Nanobody substitutions against a cyanobacterial addiction module antitoxin

The target, an addiction module antitoxin from Cyanobacteriota, or possibly one domain of it: MIEVRFTLPFIRRLKSLTKRYRKIQSDIQPIIEQLQNGNLIGDQISGLDFPIFKVRAKNSDIPTGKSGGYRVIYQVVSPELILLLLIYAKSDQTDVSLDEIKDAIGKA

The starting nanobody: QVQLVESGGGLVQVGGSLRLSCVVSGSFFDLSNVGWYRQAPGKRREMVADIASDGSIKYAGSVKGRFTISRDNAKKTSYLQMNNVKPEDTGVYYCRLDFLVNYWGQGTQVTVSS

The site combines a target strand bearing Phe6 with helical stretches that present hydrophobic Ile11, Leu14, Ile28 and Ile32 alongside polar Lys15, Gln25 and Gln29. The starting binder meets it with Ser27, Phe28, Asp30 and Leu31 of CDR1 and Phe99, Leu100 and Val101 of CDR3. Numbering is sequential along each chain and follows no antibody scheme.

All structures and binding effects here are computed, and none is measured. Each trial modifies the parent sequence, meaning the best design up to that point, and is compared with it.

1. Predicted affinity following Leu100Phe and Val101Ile, both in CDR3, turns out higher. Like the leucine, Phe100 lies against target Phe6, Gln25, Ile28 and Ile32 and makes a backbone hydrogen bond to Gln29. It gives up target Phe10 but adds packing with Leu14 and Gln29. Binder Ile101 extends beyond the valine's contact with target Phe6 to Ile32 and Gln36. Larger hydrophobic side chains plausibly fill this surface better, though the trial cannot divide the credit. Both are carried forward.

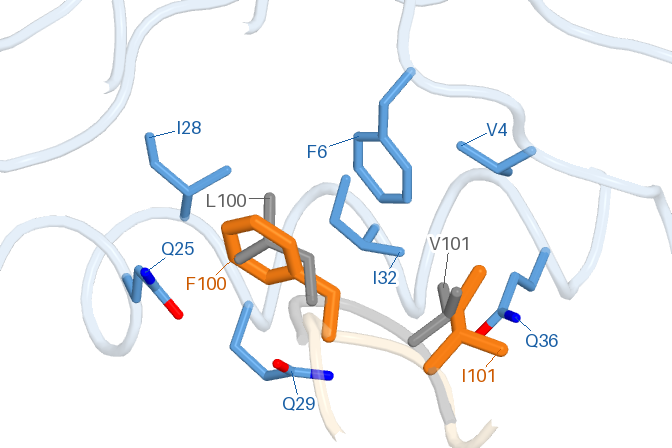
Leu100Phe and Val101Ile near target Phe6, Ile28, Ile32 and Gln36, with old side chains in gray, new ones in orange and target residues in blue. In every panel, a dashed line is a polar contact in that particular model; the discussion ignores those that don't recur across predictions.

2. The Phe28Met variant, modelled in complex with the target, is seemingly a stronger binder. In CDR1, the phenylalanine touches target Phe6 and Ile11, whereas methionine touches only Ile11. Binder Leu31 also gains contact with target Thr18, so the flexible side chain may let the loop settle more comfortably. Met28 joins the parent sequence.

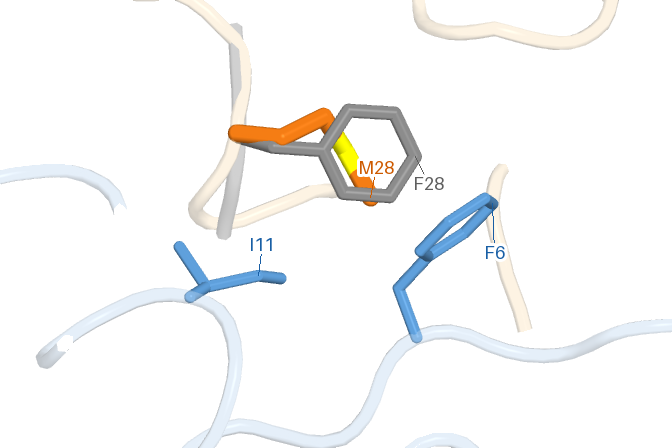
Phe28Met beside target Phe6 and Ile11.

3. Predicted binding with Phe100Tyr and Tyr103Trp worsens greatly. The variant has no reliable placement on the target. In the parent, Phe100 sits among largely hydrophobic target residues that may not welcome a hydroxyl, while Tyr103, also in CDR3, only grazes target Phe6. Either substitution could be responsible, and neither is kept.

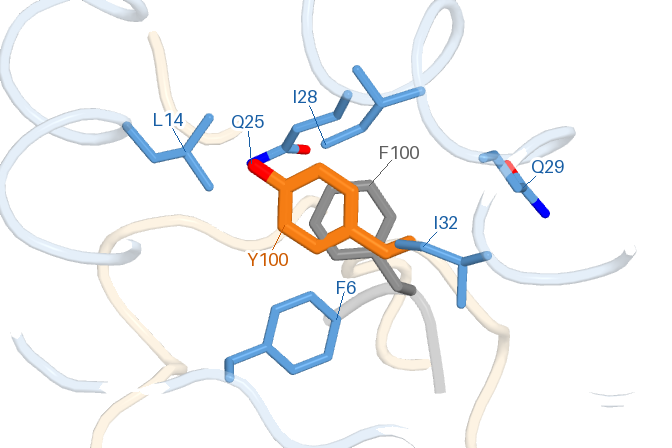
Phe100Tyr among target Phe6, Leu14, Ile28 and Ile32.

4. For the binder in complex with the target, Ser56Thr in CDR2 with Asp98Lys in CDR3 is predicted to enhance affinity. Neither position touches the target consistently before or after, so the contacts do not explain the gain. The charge reversal or a change in loop shape might act indirectly. Both substitutions enter the parent sequence.

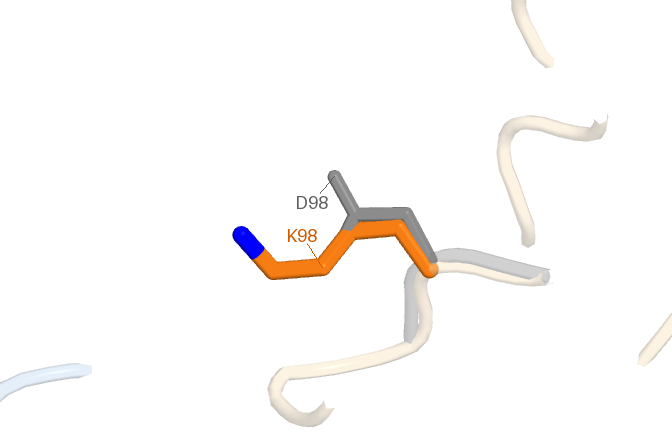
Asp98Lys, with no target residue close enough to be drawn.

5. Asp30Asn and Leu31Arg in CDR1 give what is predicted to be a far poorer binder than the parent sequence. No dependable complex emerges. Binder Asp30, initially salt-bridged to target Lys15, only brushes it in this parent. Binder Leu31 rests on target Leu14, Lys15 and Thr18, with a backbone hydrogen bond to Gln25. Removing an acid and adding a base beside that lysine could be unfavorable, as could losing the leucine's packing. The pair is dropped.

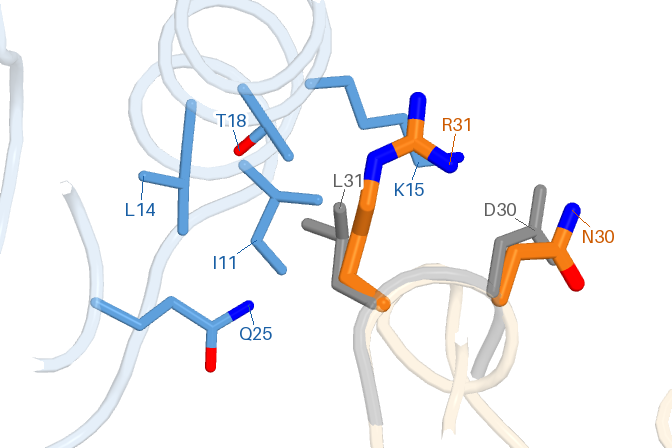
Leu31Arg and Asp30Asn, laid onto the parent's pose, near target Leu14, Lys15, Thr18 and Gln25.

6. The likely effect of Phe99Leu and Ile101Phe is that computed binding gets much weaker. Binder Phe99 covers target Phe6 and Leu14, but leucine leaves both for Gln25. Phe101 retains the isoleucine's partners and adds target Val4, while binder Met28 and Leu31 pick up target Phe6 and Ile11, respectively. The additions may not repay the loss of the ring at 99, or the new ring may be too bulky. The parent stands.

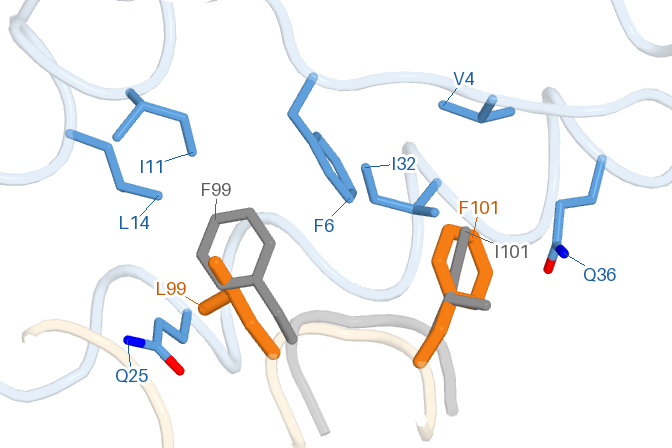
Ile101Phe and Phe99Leu near target Val4, Phe6, Leu14, Gln25 and Ile32.

7. Predicted affinity following Phe100Met turns out lower. Methionine still reaches target Phe6, Gln25, Ile28 and Ile32, but loses Leu14 and both the packing and the hydrogen bond with Gln29. A slender chain probably fills this space less completely than a flat ring. Phe100 stays.

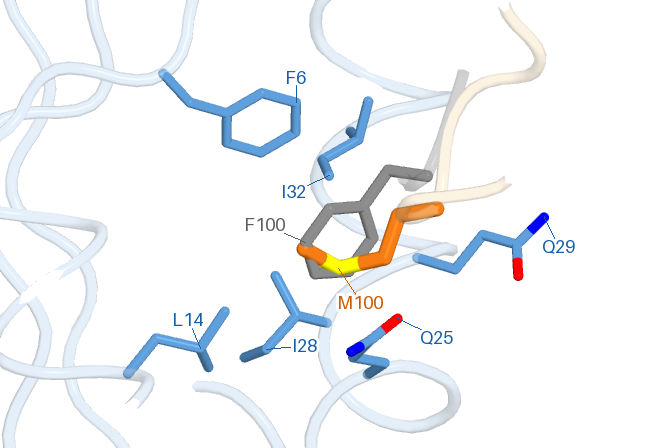
Phe100Met among target Phe6, Leu14, Gln29 and Ile32.

8. The Phe100Ile and Ile101Glu variant, modelled with the target, is seemingly a much weaker binder. Its position on the target is uncertain. The pair removes the ring at 100 and puts a charge where binder Ile101 meets target Phe6 and Ile32. Either could disrupt hydrophobic packing, and both are discarded.

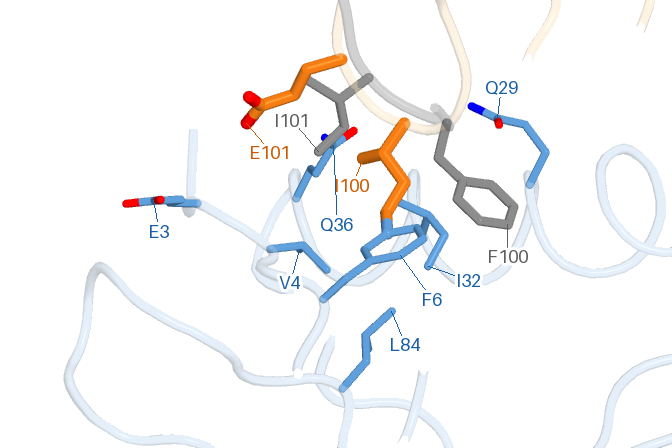
Phe100Ile and Ile101Glu near target Val4, Phe6, Gln29, Ile32 and Gln36.

9. Predicted binding with Phe100Leu worsens sharply. Restoring the starting residue preserves the backbone hydrogen bond to target Gln29 but loses packing with Leu14 and Gln29, and binder Ile101 loses target Gln36. This isolates the value of the ring in the present parent. Methionine costs less despite lacking the hydrogen bond, which suggests that side-chain fit matters more. The parent is unchanged.

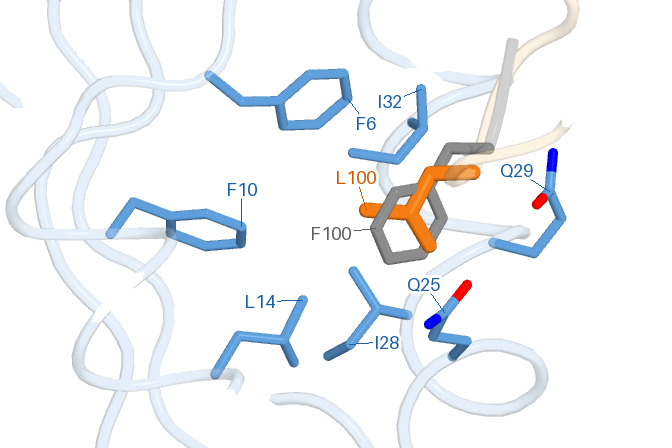
Phe100Leu among target Phe6, Phe10, Leu14, Ile28 and Ile32.

10. For the binder in complex with the target, Phe100Tyr alone is predicted to reduce affinity greatly. Tyrosine keeps all the phenylalanine's partners, yet binder Leu31 loses its backbone hydrogen bond to target Gln25. The hydroxyl may be costly to bury or may nudge the interface out of register. This substitution could by itself account for the loss in trial 3, and it is set aside.

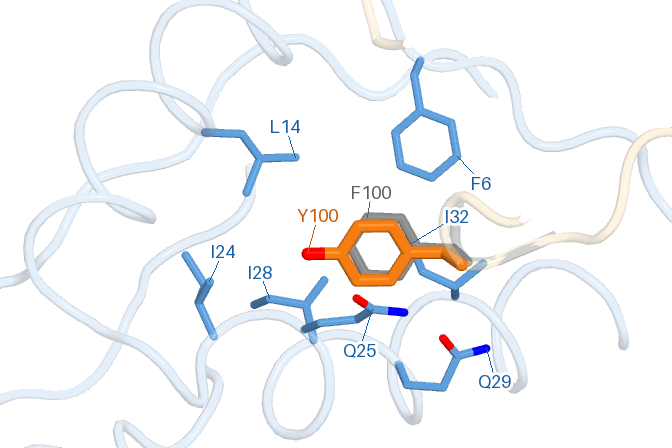
Phe100Tyr among target Phe6, Leu14, Ile24, Gln25 and Ile28.

11. Phe100Leu and Asn102Thr in CDR3 give a predicted binder far poorer than the parent sequence. Leu100 packs against only target Phe6 and Gln25, though its hydrogen bond to Gln29 persists, and binder Ile101 again loses target Gln36. Binder position 102 has no consistent contact with either side chain. Threonine evidently does not rescue the leucine, and neither is kept.

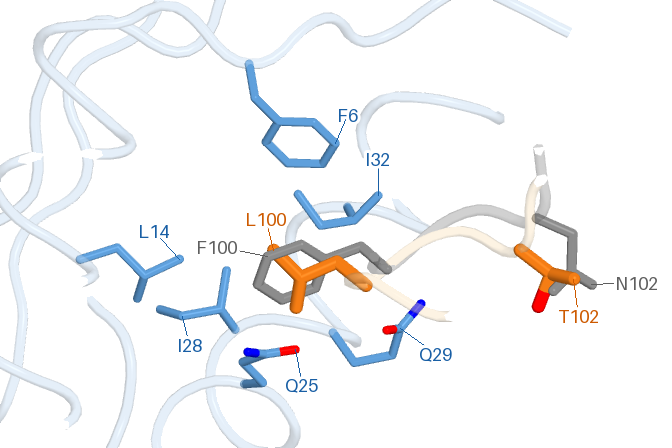
Phe100Leu and Asn102Thr, with target Phe6, Gln25, Ile28 and Ile32.

12. The likely effect of Ser27Phe is that computed binding gets much weaker. This CDR1 position trades its backbone hydrogen bond to target Lys15 for packing on Leu8 and Ile11, and binder Asp54 gains a salt bridge to target Arg22. However, binder Ile101 loses target Phe6, Ile32 and Gln36. The bulky ring appears to shift the binder at the expense of CDR3. Ser27 stays.

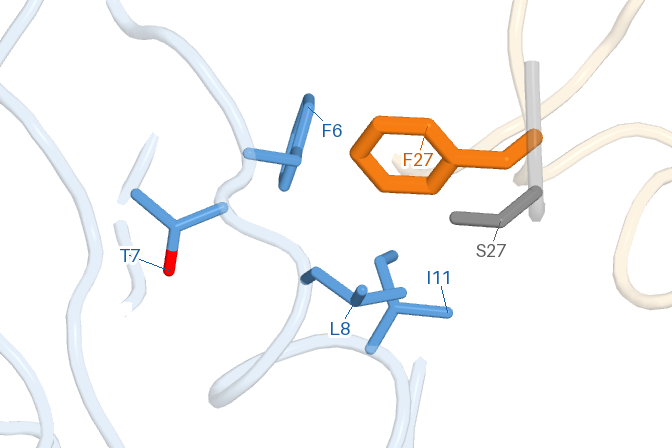
Ser27Phe near target Phe6, Thr7, Leu8 and Ile11.

13. Predicted affinity following Tyr103Asp turns out far lower. The variant finds no convincing pose, which the tyrosine's marginal contact with target Phe6 does little to explain. The ring may support the shape of CDR3, or an acid may be unwelcome near the hydrophobic patch. Tyr103 is retained.

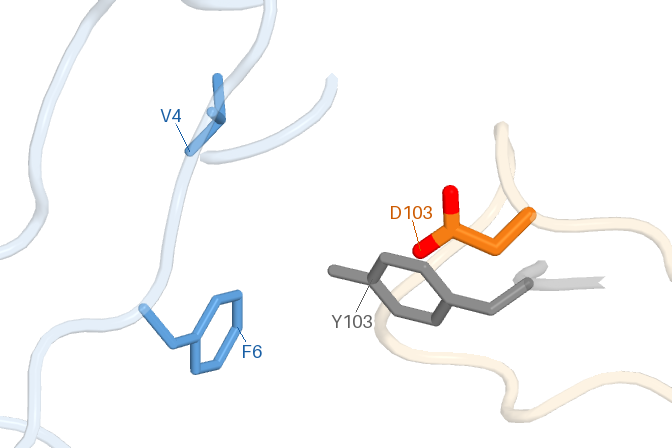
Tyr103Asp near target Val4 and Phe6.

14. The Leu31Tyr variant, modelled with the target, is seemingly a much weaker binder. Tyrosine keeps target Lys15 and the hydrogen bond to Gln25 but exchanges Leu14 and Thr18 for Ile11. Binder Ser27 loses its bond to target Lys15, and binder Met28 loses target Ile11. Binder Phe100 gains target Phe10 and switches its backbone bond from Gln29 to Gln25. The larger side chain seems to displace both loops, and it is not adopted.

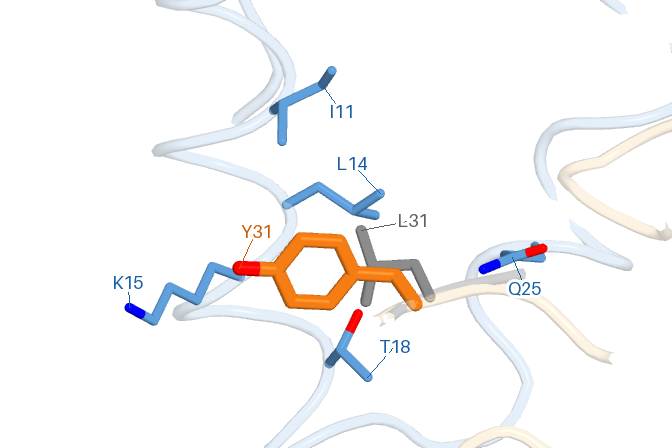
Leu31Tyr near target Ile11, Leu14, Lys15, Thr18 and Gln25.

15. Predicted binding with Leu31Ser worsens greatly. No trustworthy arrangement on the target remains. Serine is probably too short and polar to replace leucine against target Leu14, Thr18 and the aliphatic part of Lys15. Together with the tyrosine result, this suggests a need for a closely fitting hydrophobic side chain. Leu31 stays.

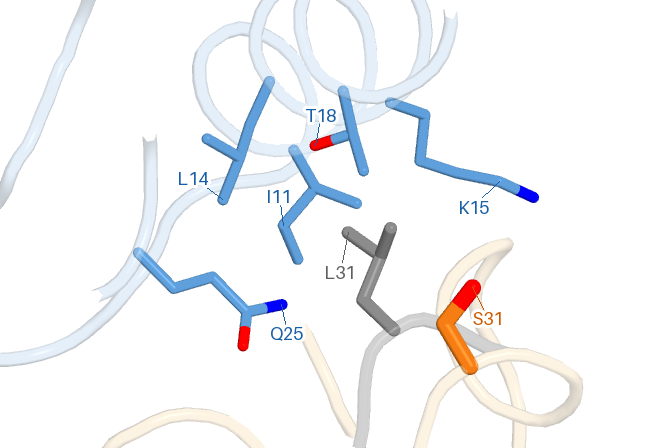
Leu31Ser near target Leu14, Lys15, Thr18 and Gln25.

16. For the binder in complex with the target, Leu31Val with Phe100Leu is predicted to reduce affinity greatly. The binding pose is unresolved. Both substitutions shrink side chains that meet target Leu14 in the parent. Since Phe100Leu is already costly alone, the valine's own effect is unknown. Neither is carried forward.

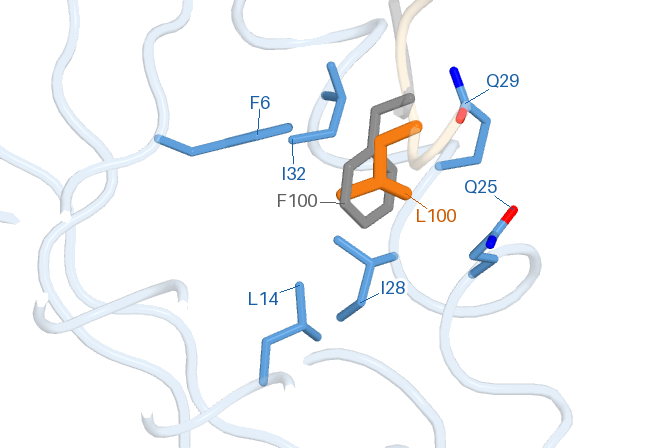
Phe100Leu among target Phe6, Leu14, Ile28 and Ile32.

17. Ile101Arg in the binder yields a far poorer predicted partner than the parent sequence. Isoleucine sits against target Phe6, Ile32 and Gln36, whereas arginine merely skims Val4 and Gln36. A long, charged side chain probably favors solvent over this hydrophobic surface. Ile101 stays.

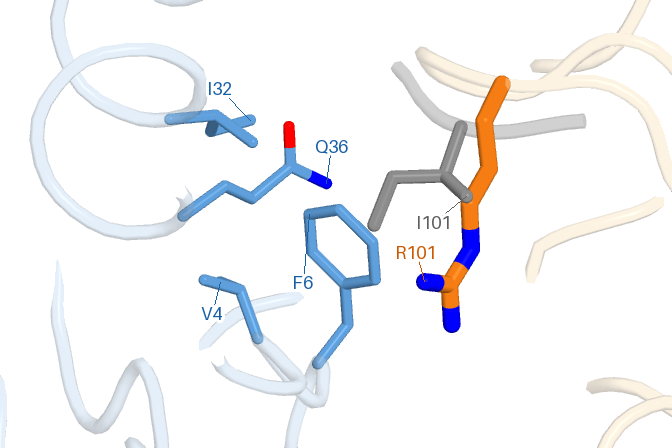
Ile101Arg near target Val4, Phe6, Ile32 and Gln36.

The best design overall comes from trial 4 and carries Phe28Met, Ser56Thr, Asp98Lys, Leu100Phe and Val101Ile. It is predicted to bind far better than the starting nanobody, with a confidently modelled interface that also includes framework Gln1 against target Arg5.

Its sequence is: QVQLVESGGGLVQVGGSLRLSCVVSGSMFDLSNVGWYRQAPGKRREMVADIASDGTIKYAGSVKGRFTISRDNAKKTSYLQMNNVKPEDTGVYYCRLKFFINYWGQGTQVTVSS

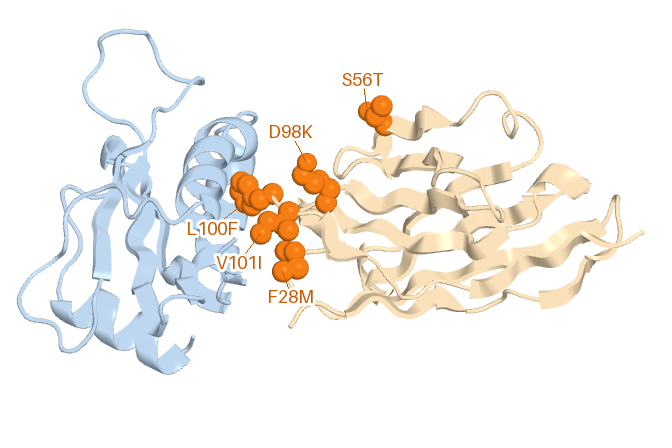
The final complex, with the target in pale blue, the binder in pale orange and side chains that differ from the start as orange spheres.

The predictions favor a closely fitted hydrophobic CDR3 over target Phe6, Leu14, Ile28 and Ile32. Binder position 100 does best with phenylalanine, ahead of methionine, leucine and tyrosine. It is flanked by Phe99, whose role is not tested alone, and by Ile101, which reaches toward target Gln36. In CDR1, the predictions favor leucine at 31 against target Leu14, Lys15 and Thr18, methionine over phenylalanine at 28 against target Ile11, and serine over phenylalanine at 27. This arrangement preserves backbone hydrogen bonds to target Lys15, Gln25 and Gln29. Binder Thr56 and Lys98 are favored as a pair, for reasons the contacts do not reveal.

The predictions disfavor charge at binder position 101, a hydroxyl on the ring at 100, a small polar or large aromatic residue at 31, and aspartate in place of Tyr103. They also count against added bulk that wins new contacts while displacing existing ones.